Designing a nanobody against an archaeal exosome protein

The target is an archaeal exosome protein, or possibly one domain of it: MGVHHLTWRVTASGLEDEILIARAISELIGSDELVEIEKTTSYYGSPIHLINATTKKNKLAIKSLAKLGNTNLDILISSLDERLDENNTLHFRIGLDELIRGDIVIVSSKDKSVKGQTKLEVYPGQSPMEEARSILKQAKVDIV

The starting binder is a 112-residue nanobody: EVQLVESGGGLVQAGGSLRLSCVASGITDSKNQMAWYRQPPGNERDWVATIWRRFTSYADSVKGRFTVSRDNAKNTLYLQMNSLEPEDTATYYCWDFDEKIWGQGTLVTVSS

Predicted structure:
């Protein structure tokens, strides 16, 4: 089964182009129908946009991960112990400015980044680490 | 080749309404990001509104008064302009972000 759900999320300030960002997120998730933009305010009252897309379809989730490419997927595989949490969710970030320019770069900074989260379907008797590694290796096979 | 043709401009009293149309000819994708811009006399071209799929965005100066929409069956982009003010006087242009083409423009004059 593999992936329970995959989510891409970004918080954009009121000065950023939320539609341009939403288009980039739609390309990441592989569907514009899954993209949502919510207008709200920050803790300090500034306008912000919450842009997100989520899929519960394993095949679409794997194809989305494949868009990271071999180098980035290898980075995730080599750092799984830092990225896989106790709830079997794999966490990573890519640079927003890079994404808009057509480049996908794993980053550690929260500023100007897109948050990726992959919730794994892990059954009794399975190792979460091995399941995560298997899913990322499957994504590498799906790279076009 | 895709061409954009605006229409619907004219002279209108302040407080009035107009609906502008932008018809795309040739092969175009209904998923393209489209926008309206305007150029007031003697000034630079300013962004007015953008539409992509179900999502729209507006310049602060027109929020609540202008509505951008499209009719995919007619390959037409619309700008509904309500509560017009003399400051809205400009030549209005449509722009296709994906084809990177402008329309010819349609003049809107708002008299006091």
């Amino acid at each position: 089964m593999g992936v329970h759900h995959l989510t891409w999320r970004v918080t954009a300030s009121g000065l950023e182009d939320e539609i341009l960002i939403a288009r980039a997120i739609s390309e990441l998730i592989g569907s514009d129908e899954l993209v949502e933009i919510e207008k709200t305010t920050s803790y300090y009252g500034s306008p912000i946009h919450l842009i997100n897309a989520t899929t519960k379809k394993n095949k679409l989730a794997i194809k989305s991960l494949a868009k990271l490419g071999n180098t980035n997927l290898d980075i995730l595989i080599s750092s799984l112990d830092e990225r896989l949490d106790e709830n079997n969710t794999l966490h990573f970030r890519i640079g927003l400015d890079e994404l808009i320019r057509g480049d996908i770069v794993i980053v550690s900074s929260k500023d100007k980044s897109v948050k990726g989260q992959t919730k794994l379907e892990v059954y009794p008797g399975q190792s979460p680490m091995e399941e995560a590694r298997s899913i990322l290796k499957q994504a590498k096979v799906d790279i076009v | 080749e895709v061409q954009l043709v605006e229409s619907g401009g004219g002279l209108v009293q302040a407080g009035g309404s107009l609906r502008l149309s932008c018809v795309a000819s040739g092969i175009t994708d209904s998923k393209n990001q489209m926008a309206w811009y305007r150029q007031p006399p003697g000034n630079e071209r300013d962004w007015v509104a953008t539409i992509w799929r179900r999502f729209t965005s507006y310049a602060d100066s027109v929020k609540g008064r202008f509505t951008v929409s499209r009719d995919n069956a007619k390959n037409t982009l619309y700008l509904q302009m309500n509560s017009l003010e003399p400051e809205d006087t400009a030549t209005y242009y449509c722009w296709d972000f994906d084809e990177k083409i402008w329309g010819q423009g349609t003049l809107v004059t708002v008299s006091s």

The site combines the target's helical residues E18, I19, A22, R23 and D32 with its strand residues V35 and I37. Numbering is sequential along each chain and follows no antibody scheme. All structures and outcomes here are computed predictions, and none has been measured. Each mutant is made from the current lead, initially the starting binder.

1. In the binder's CDR2, R53 forms a salt bridge with target D32, and F55 rests on target I19, V35 and I37. Is predicted binding preserved, improved or reduced following R53G and F55M? Greatly reduced. No reliable pose emerges, and losing either the charge pair or the aromatic ring could be responsible.

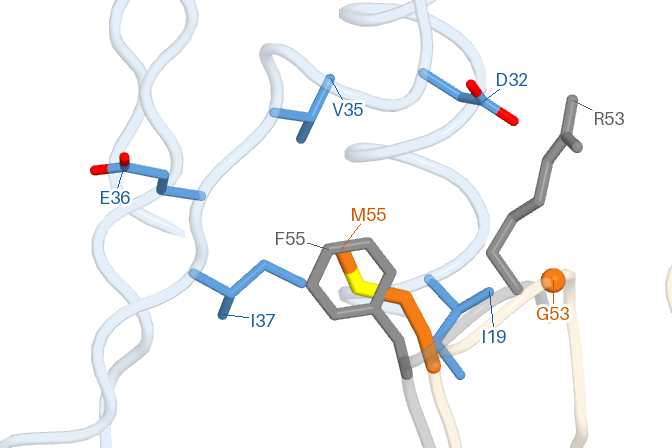
R53G and F55M are shown near target I19, D32, V35 and I37, with old side chains gray, new ones orange and target residues blue. Here and below, any dashes link polar atoms that lie close in one sampled model; a bond that most other predictions lack is treated as absent in the text.

2. Binder K31 in CDR1 and F97 and K100 in CDR3 have no steady target contacts. Should the K31D, F97H, K100R mutant be expected to bind less or more avidly than the current lead? More avidly, and all three edits carry forward. H97 meets target L20, D31 grazes target R23, and R100 stays unengaged. Binder Q33 gains contacts with target D17 and I19, and R54 a salt bridge to target D32, while W52 leaves target I19 and A22. Covering L20 or placing an acid near R23 may help, but neither effect is isolated.

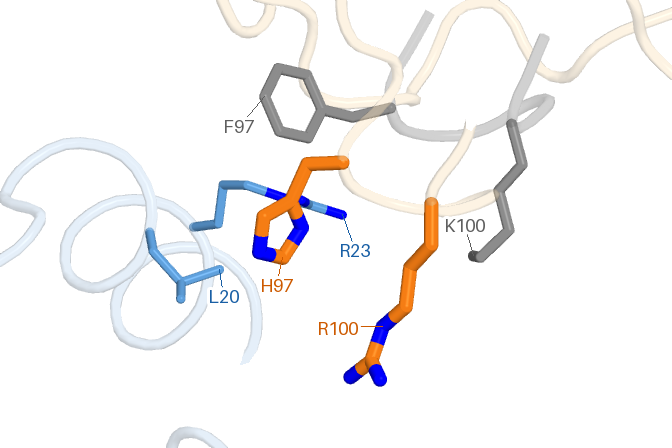
F97H and K100R are shown with target L20 and R23.

3. In CDR2, T50 touches target I19, F55 covers target I19, V35 and I37, and R54 pairs with target D32 while hydrogen-bonding to the backbone of D32 and V35. Rank T50R, R54E and F55I together against the current lead: which is predicted to bind more strongly? The lead, by far. The mutant cannot be placed confidently, perhaps because E54 repels target D32.

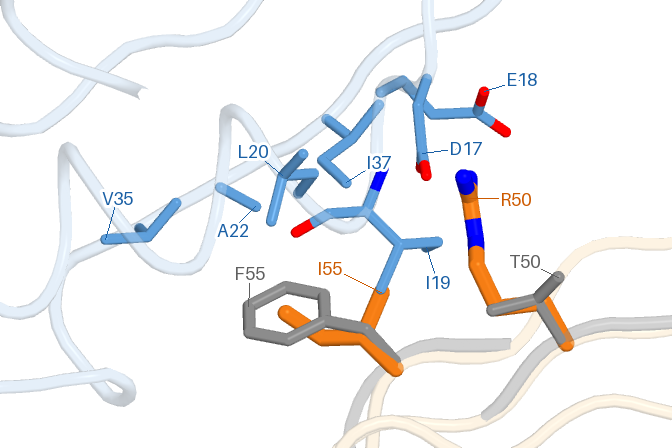
T50R and F55I are overlaid on the earlier pose, near target E18, I19, V35 and I37.

4. Binder R54 holds target D32 and V35, beside the hydrophobic contacts of F55. Do R54F and F55W hurt or help modelled binding? They hurt badly, leaving no dependable pose. Phenylalanine cannot supply arginine's polar bonds, and tryptophan may be too bulky for the patch.

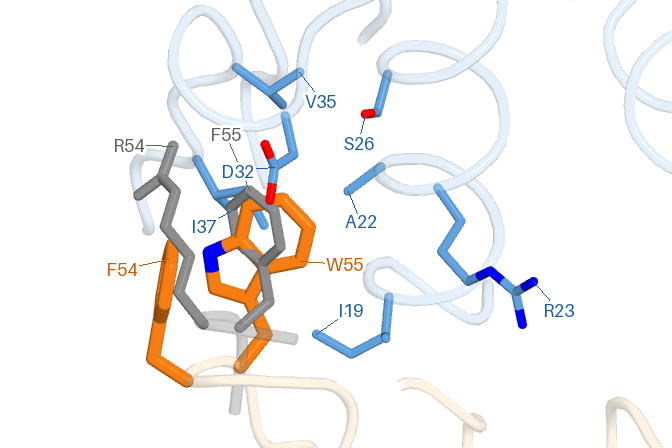
R54F and F55W appear with target I19, D32, V35 and I37.

5. Binder F55 covers the hydrophobic patch, S57 in CDR2 hydrogen-bonds to target E18 and touches I19, and H97 meets target L20. If the budget covers only improvements, do F55Y, S57Y and H97P qualify? They don't; predicted binding falls sharply. The pose is uncertain, but tyrosine may crowd position 57, and proline may distort CDR3.

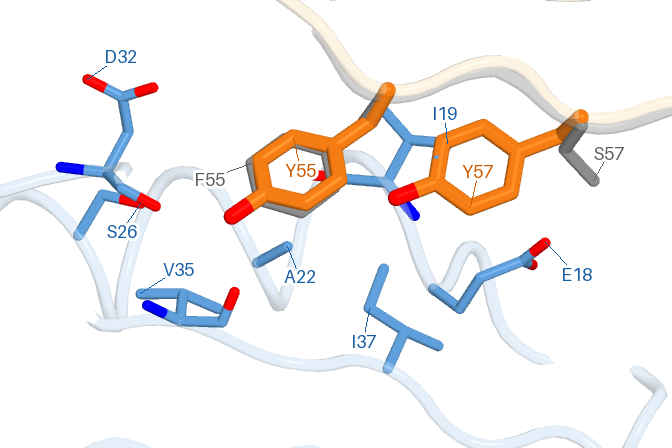
F55Y and S57Y are overlaid on the earlier pose, near target E18, I19, V35 and I37.

6. Binder R54 makes polar bonds to target D32 and V35, as S57 does to target E18. Is it true that R54V and S57I would leave binding unaffected? No, it is predicted to drop steeply. No convincing complex forms, plausibly because these hydrocarbon side chains cannot replace the hydrogen bonds.

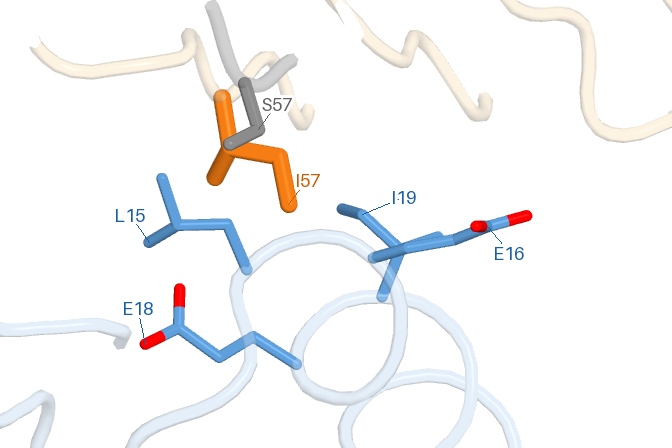
S57I is shown beside target L15, E16, E18 and I19.

7. Binder R54 and S57 engage target D32 and E18, while D98 in CDR3 forms a salt bridge with target R23. Is computed binding preserved, improved or reduced following R54Y, S57G and D98N? Much reduced, with no trustworthy pose. Removing the charges from both salt bridges is a likely contributor.

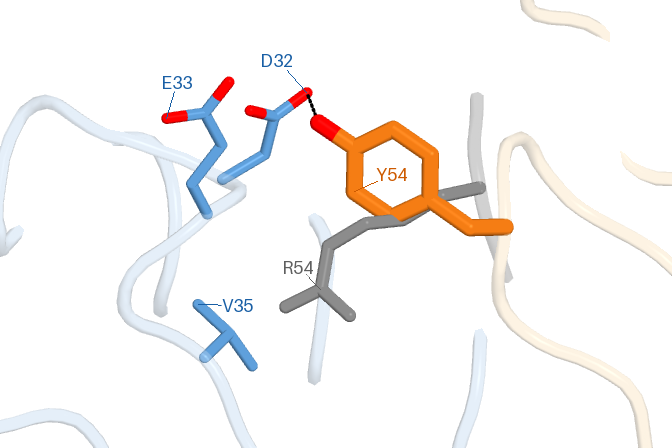
R54Y is shown beside target D32, E33 and V35.

8. In CDR1, Q33 hydrogen-bonds to target D17 and R23 and lies against I19 and R23; binder R54 and S57 hold target D32 and E18. With Q33T, R54N and S57R, is the binder predicted to bind less or more avidly? Far less avidly. Its placement is unresolved, though the shorter residues at 33 and 54 may fail to reach their partners.

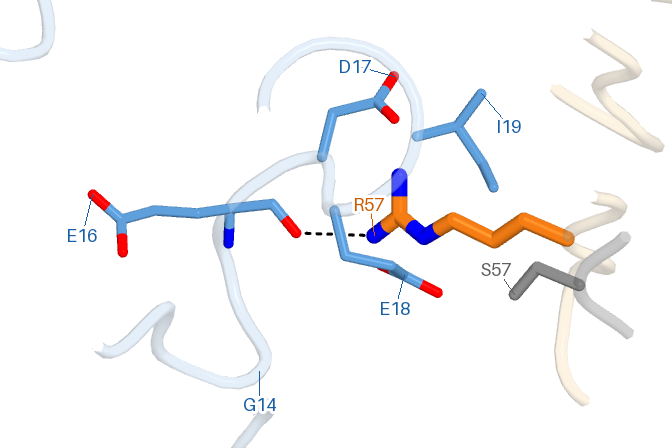
S57R appears with target E16, D17, E18 and I19.

9. Binder T50 rests on target I19, which T56 in CDR2 only brushes, and F55 covers target I19, V35 and I37. Which ranks higher in predicted binding, the T50R, F55Y, T56I mutant or the current lead? The lead. R50 forms salt bridges with target D17 and E18. Y55 keeps target I19 and I37 and hydrogen-bonds to the backbone of D32 and V35. I56 still brushes target I19, and binder W52 regains it. These contacts do not readily explain the loss, though burying polar groups can cost more than their bonds repay.

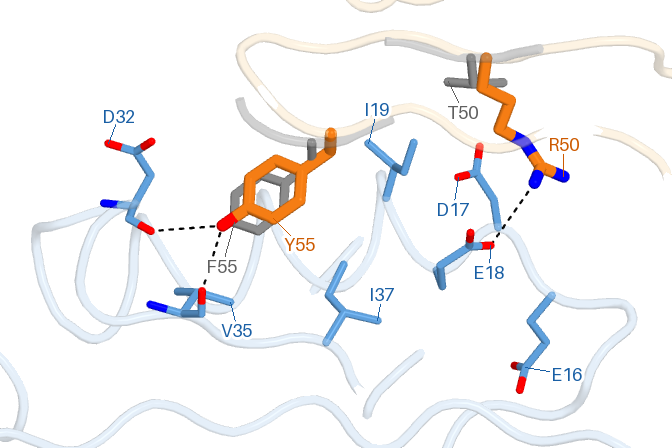
T50R and F55Y appear with target D17, E18, I19, D32, V35 and I37.

10. In CDR2, W52 lies across target R23, S26 and D32; binder S57 bonds to target E18, and H97 touches target L20. Do W52M, S57N and H97M hurt or help expected binding? They hurt greatly. No pose is reliable, possibly because methionine cannot replace tryptophan's broad, flat surface.

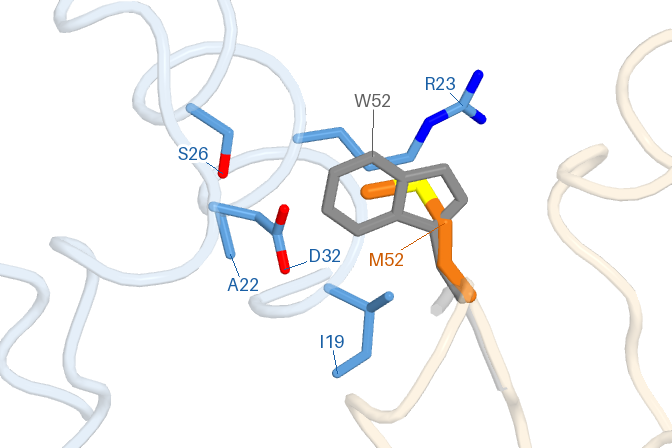
W52M is overlaid on the earlier pose, near target R23, S26 and D32.

11. In CDR1, S30 has no steady target contact, while Q33 bonds to target D17 and R23 and touches I19. On a budget reserved for better binders, do S30T and Q33I qualify? They do; predicted binding rises, and both join the current lead. I33 nestles against target I19, L20 and R23, T30 remains unengaged, and binder F55 shifts from target I19 to A22. Nonpolar packing may suit this helix face better than glutamine's hydrogen bonds, although S30T could also contribute.

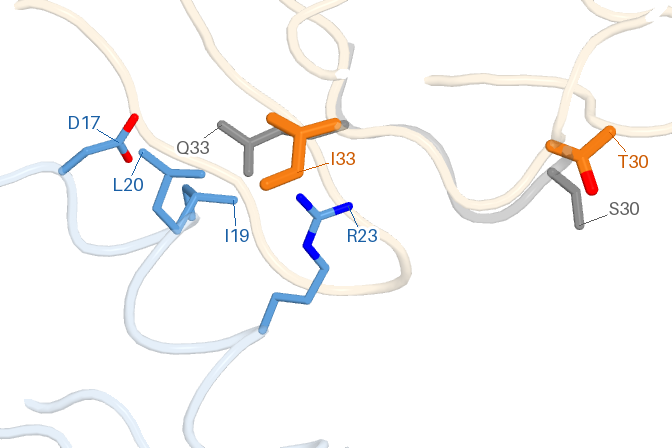
S30T and Q33I appear with target D17, I19, L20 and R23.

12. Binder I33 sits on target I19, L20 and R23, I51 in CDR2 skims target I19, and D98 pairs with target R23. Would I33E, I51M and D98E leave binding unaffected? No, a large drop is predicted, with no settled pose. A charge at 33 may suit its hydrophobic neighbors poorly, and the longer acid at 98 may misalign the salt bridge.

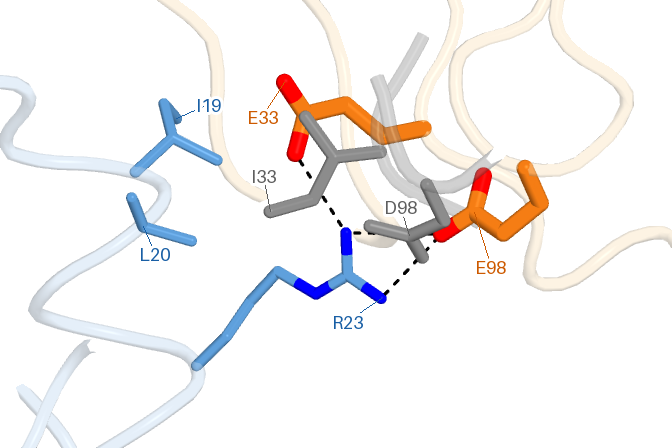
I33E and D98E are shown beside target I19, L20 and R23.

13. Binder N32 in CDR1 grazes target R23, the partner of binder D98, while F55 covers target A22, V35 and I37. Is modelled binding preserved, improved or reduced following N32H, F55M and D98L? Severely reduced. The complex is poorly defined, probably reflecting loss of the salt bridge, the ring or both.

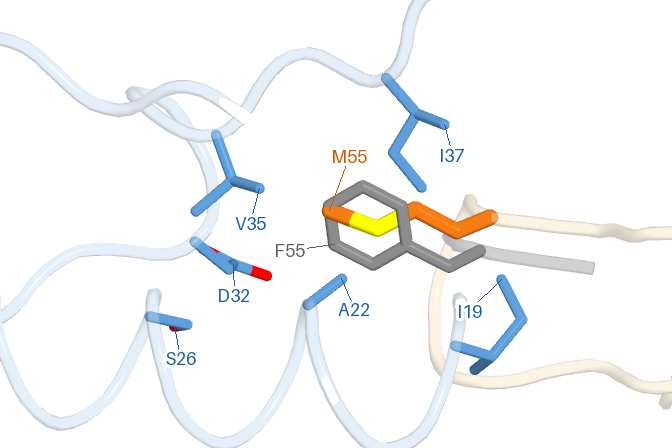
F55M is shown beside target A22, V35 and I37.

14. Binder W52 spans target R23, S26 and D32, and H97 contacts target L20. Is the W52K, H97M mutant expected to bind less or more avidly than the current lead? Much less avidly, and it finds no credible pose. Lysine lacks the aromatic surface and may be repelled by target R23, though H97M could share the blame.

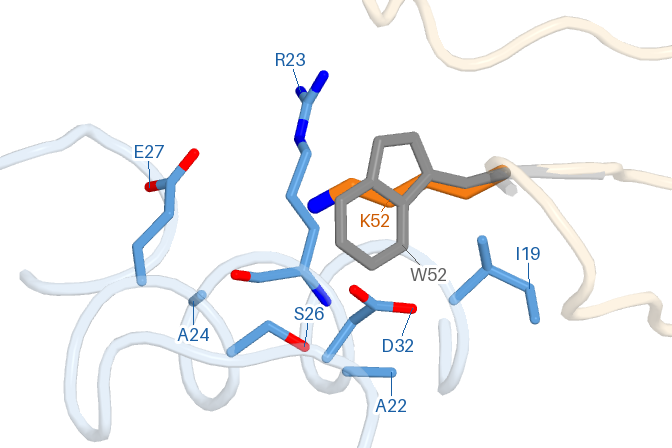
W52K is overlaid on the earlier pose, near target R23, S26 and D32.

15. Binder I33 and H97 both touch target L20, with I33 also reaching target I19 and R23. Rank I33Q plus H97E against the current lead: which has the stronger predicted binding? The lead, by a wide margin. Q33 keeps target I19 and hydrogen-bonds to R23, E97 makes no lasting contact, and binder F55 moves from target A22 back to I19. Neither edited residue now covers L20, which may explain the loss.

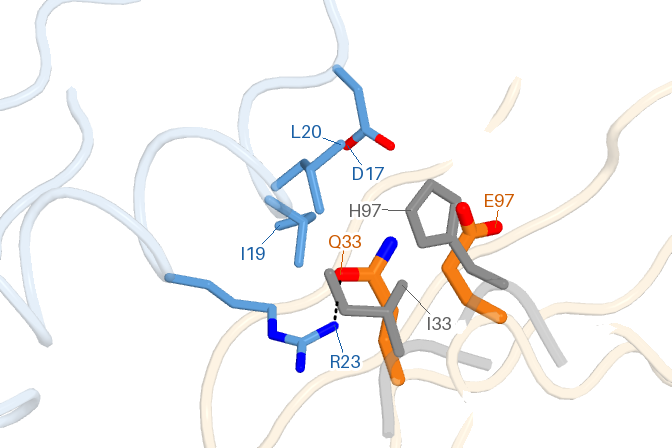
I33Q and H97E appear with target D17, I19, L20 and R23.

16. Binder T50 touches target I19, F55 covers target A22, V35 and I37, and S57 engages target E18 and I19. Do T50I, F55L and S57H hurt or help computed binding? They hurt substantially. I50 and H57 keep the old contacts, and H57 and binder W47 reach target L15. However, L55 only skims target I19 and A22, and R54 loses its salt bridge to target D32. Those losses apparently outweigh the added packing.

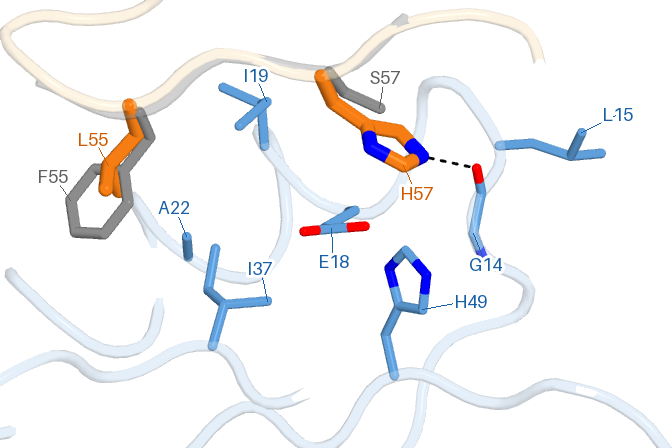
F55L and S57H appear with target L15, E18, I19, A22 and I37.

17. Binder I33 lies against target I19, L20 and R23, and F55 against target A22, V35 and I37. If only gains are worth funding, do I33K and F55S qualify? They don't; predicted binding plunges, and no clear pose remains. Lysine may be repelled by target R23, and serine is probably too small and polar for the patch.

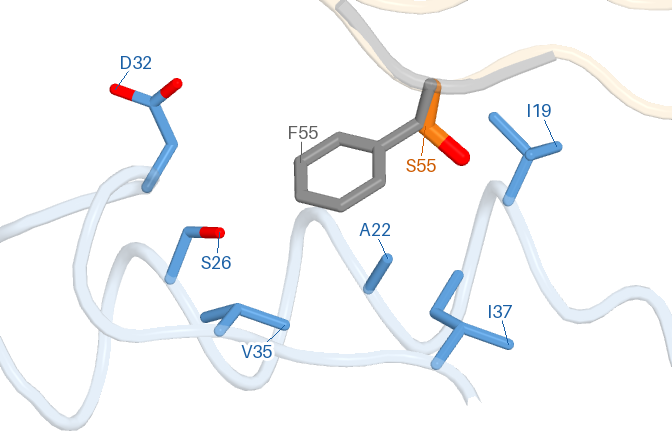
F55S is overlaid on the earlier pose, near target A22, V35 and I37.

The best design overall carries S30T, K31D, Q33I, F97H and K100R: EVQLVESGGGLVQAGGSLRLSCVASGITDTDNIMAWYRQPPGNERDWVATIWRRFTSYADSVKGRFTVSRDNAKNTLYLQMNSLEPEDTATYYCWDHDERIWGQGTLVTVSS

Its predicted binding is far better than that of the starting binder, and its interface is modelled with moderate confidence.

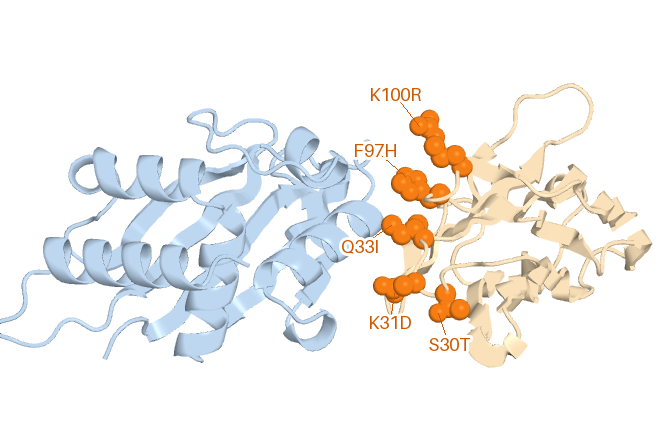
The final complex shows the target in pale blue, the binder in pale orange and the side chains that differ from the start as orange spheres.

The predictions favor a binder that covers the target's hydrophobic surface and pairs with the charges around it. In CDR2, that means aromatic W52 across target R23, S26 and D32, and F55 on target A22, V35 and I37. Positive R53 and R54 engage target D32, while small, polar T50 and S57 sit at target I19 and E18. From the other loops, the favored residues are nonpolar I33 against target I19, L20 and R23, H97 on target L20, and acidic D98 opposite target R23.

The predictions disfavor a charge at binder position 33, replacing W52 or F55, removing the salt bridges, and bulk at 57. Added contacts alone do not ensure a gain. Because every mutant combines edits, these preferences are inferred from recurring patterns, and the share of any one residue remains uncertain.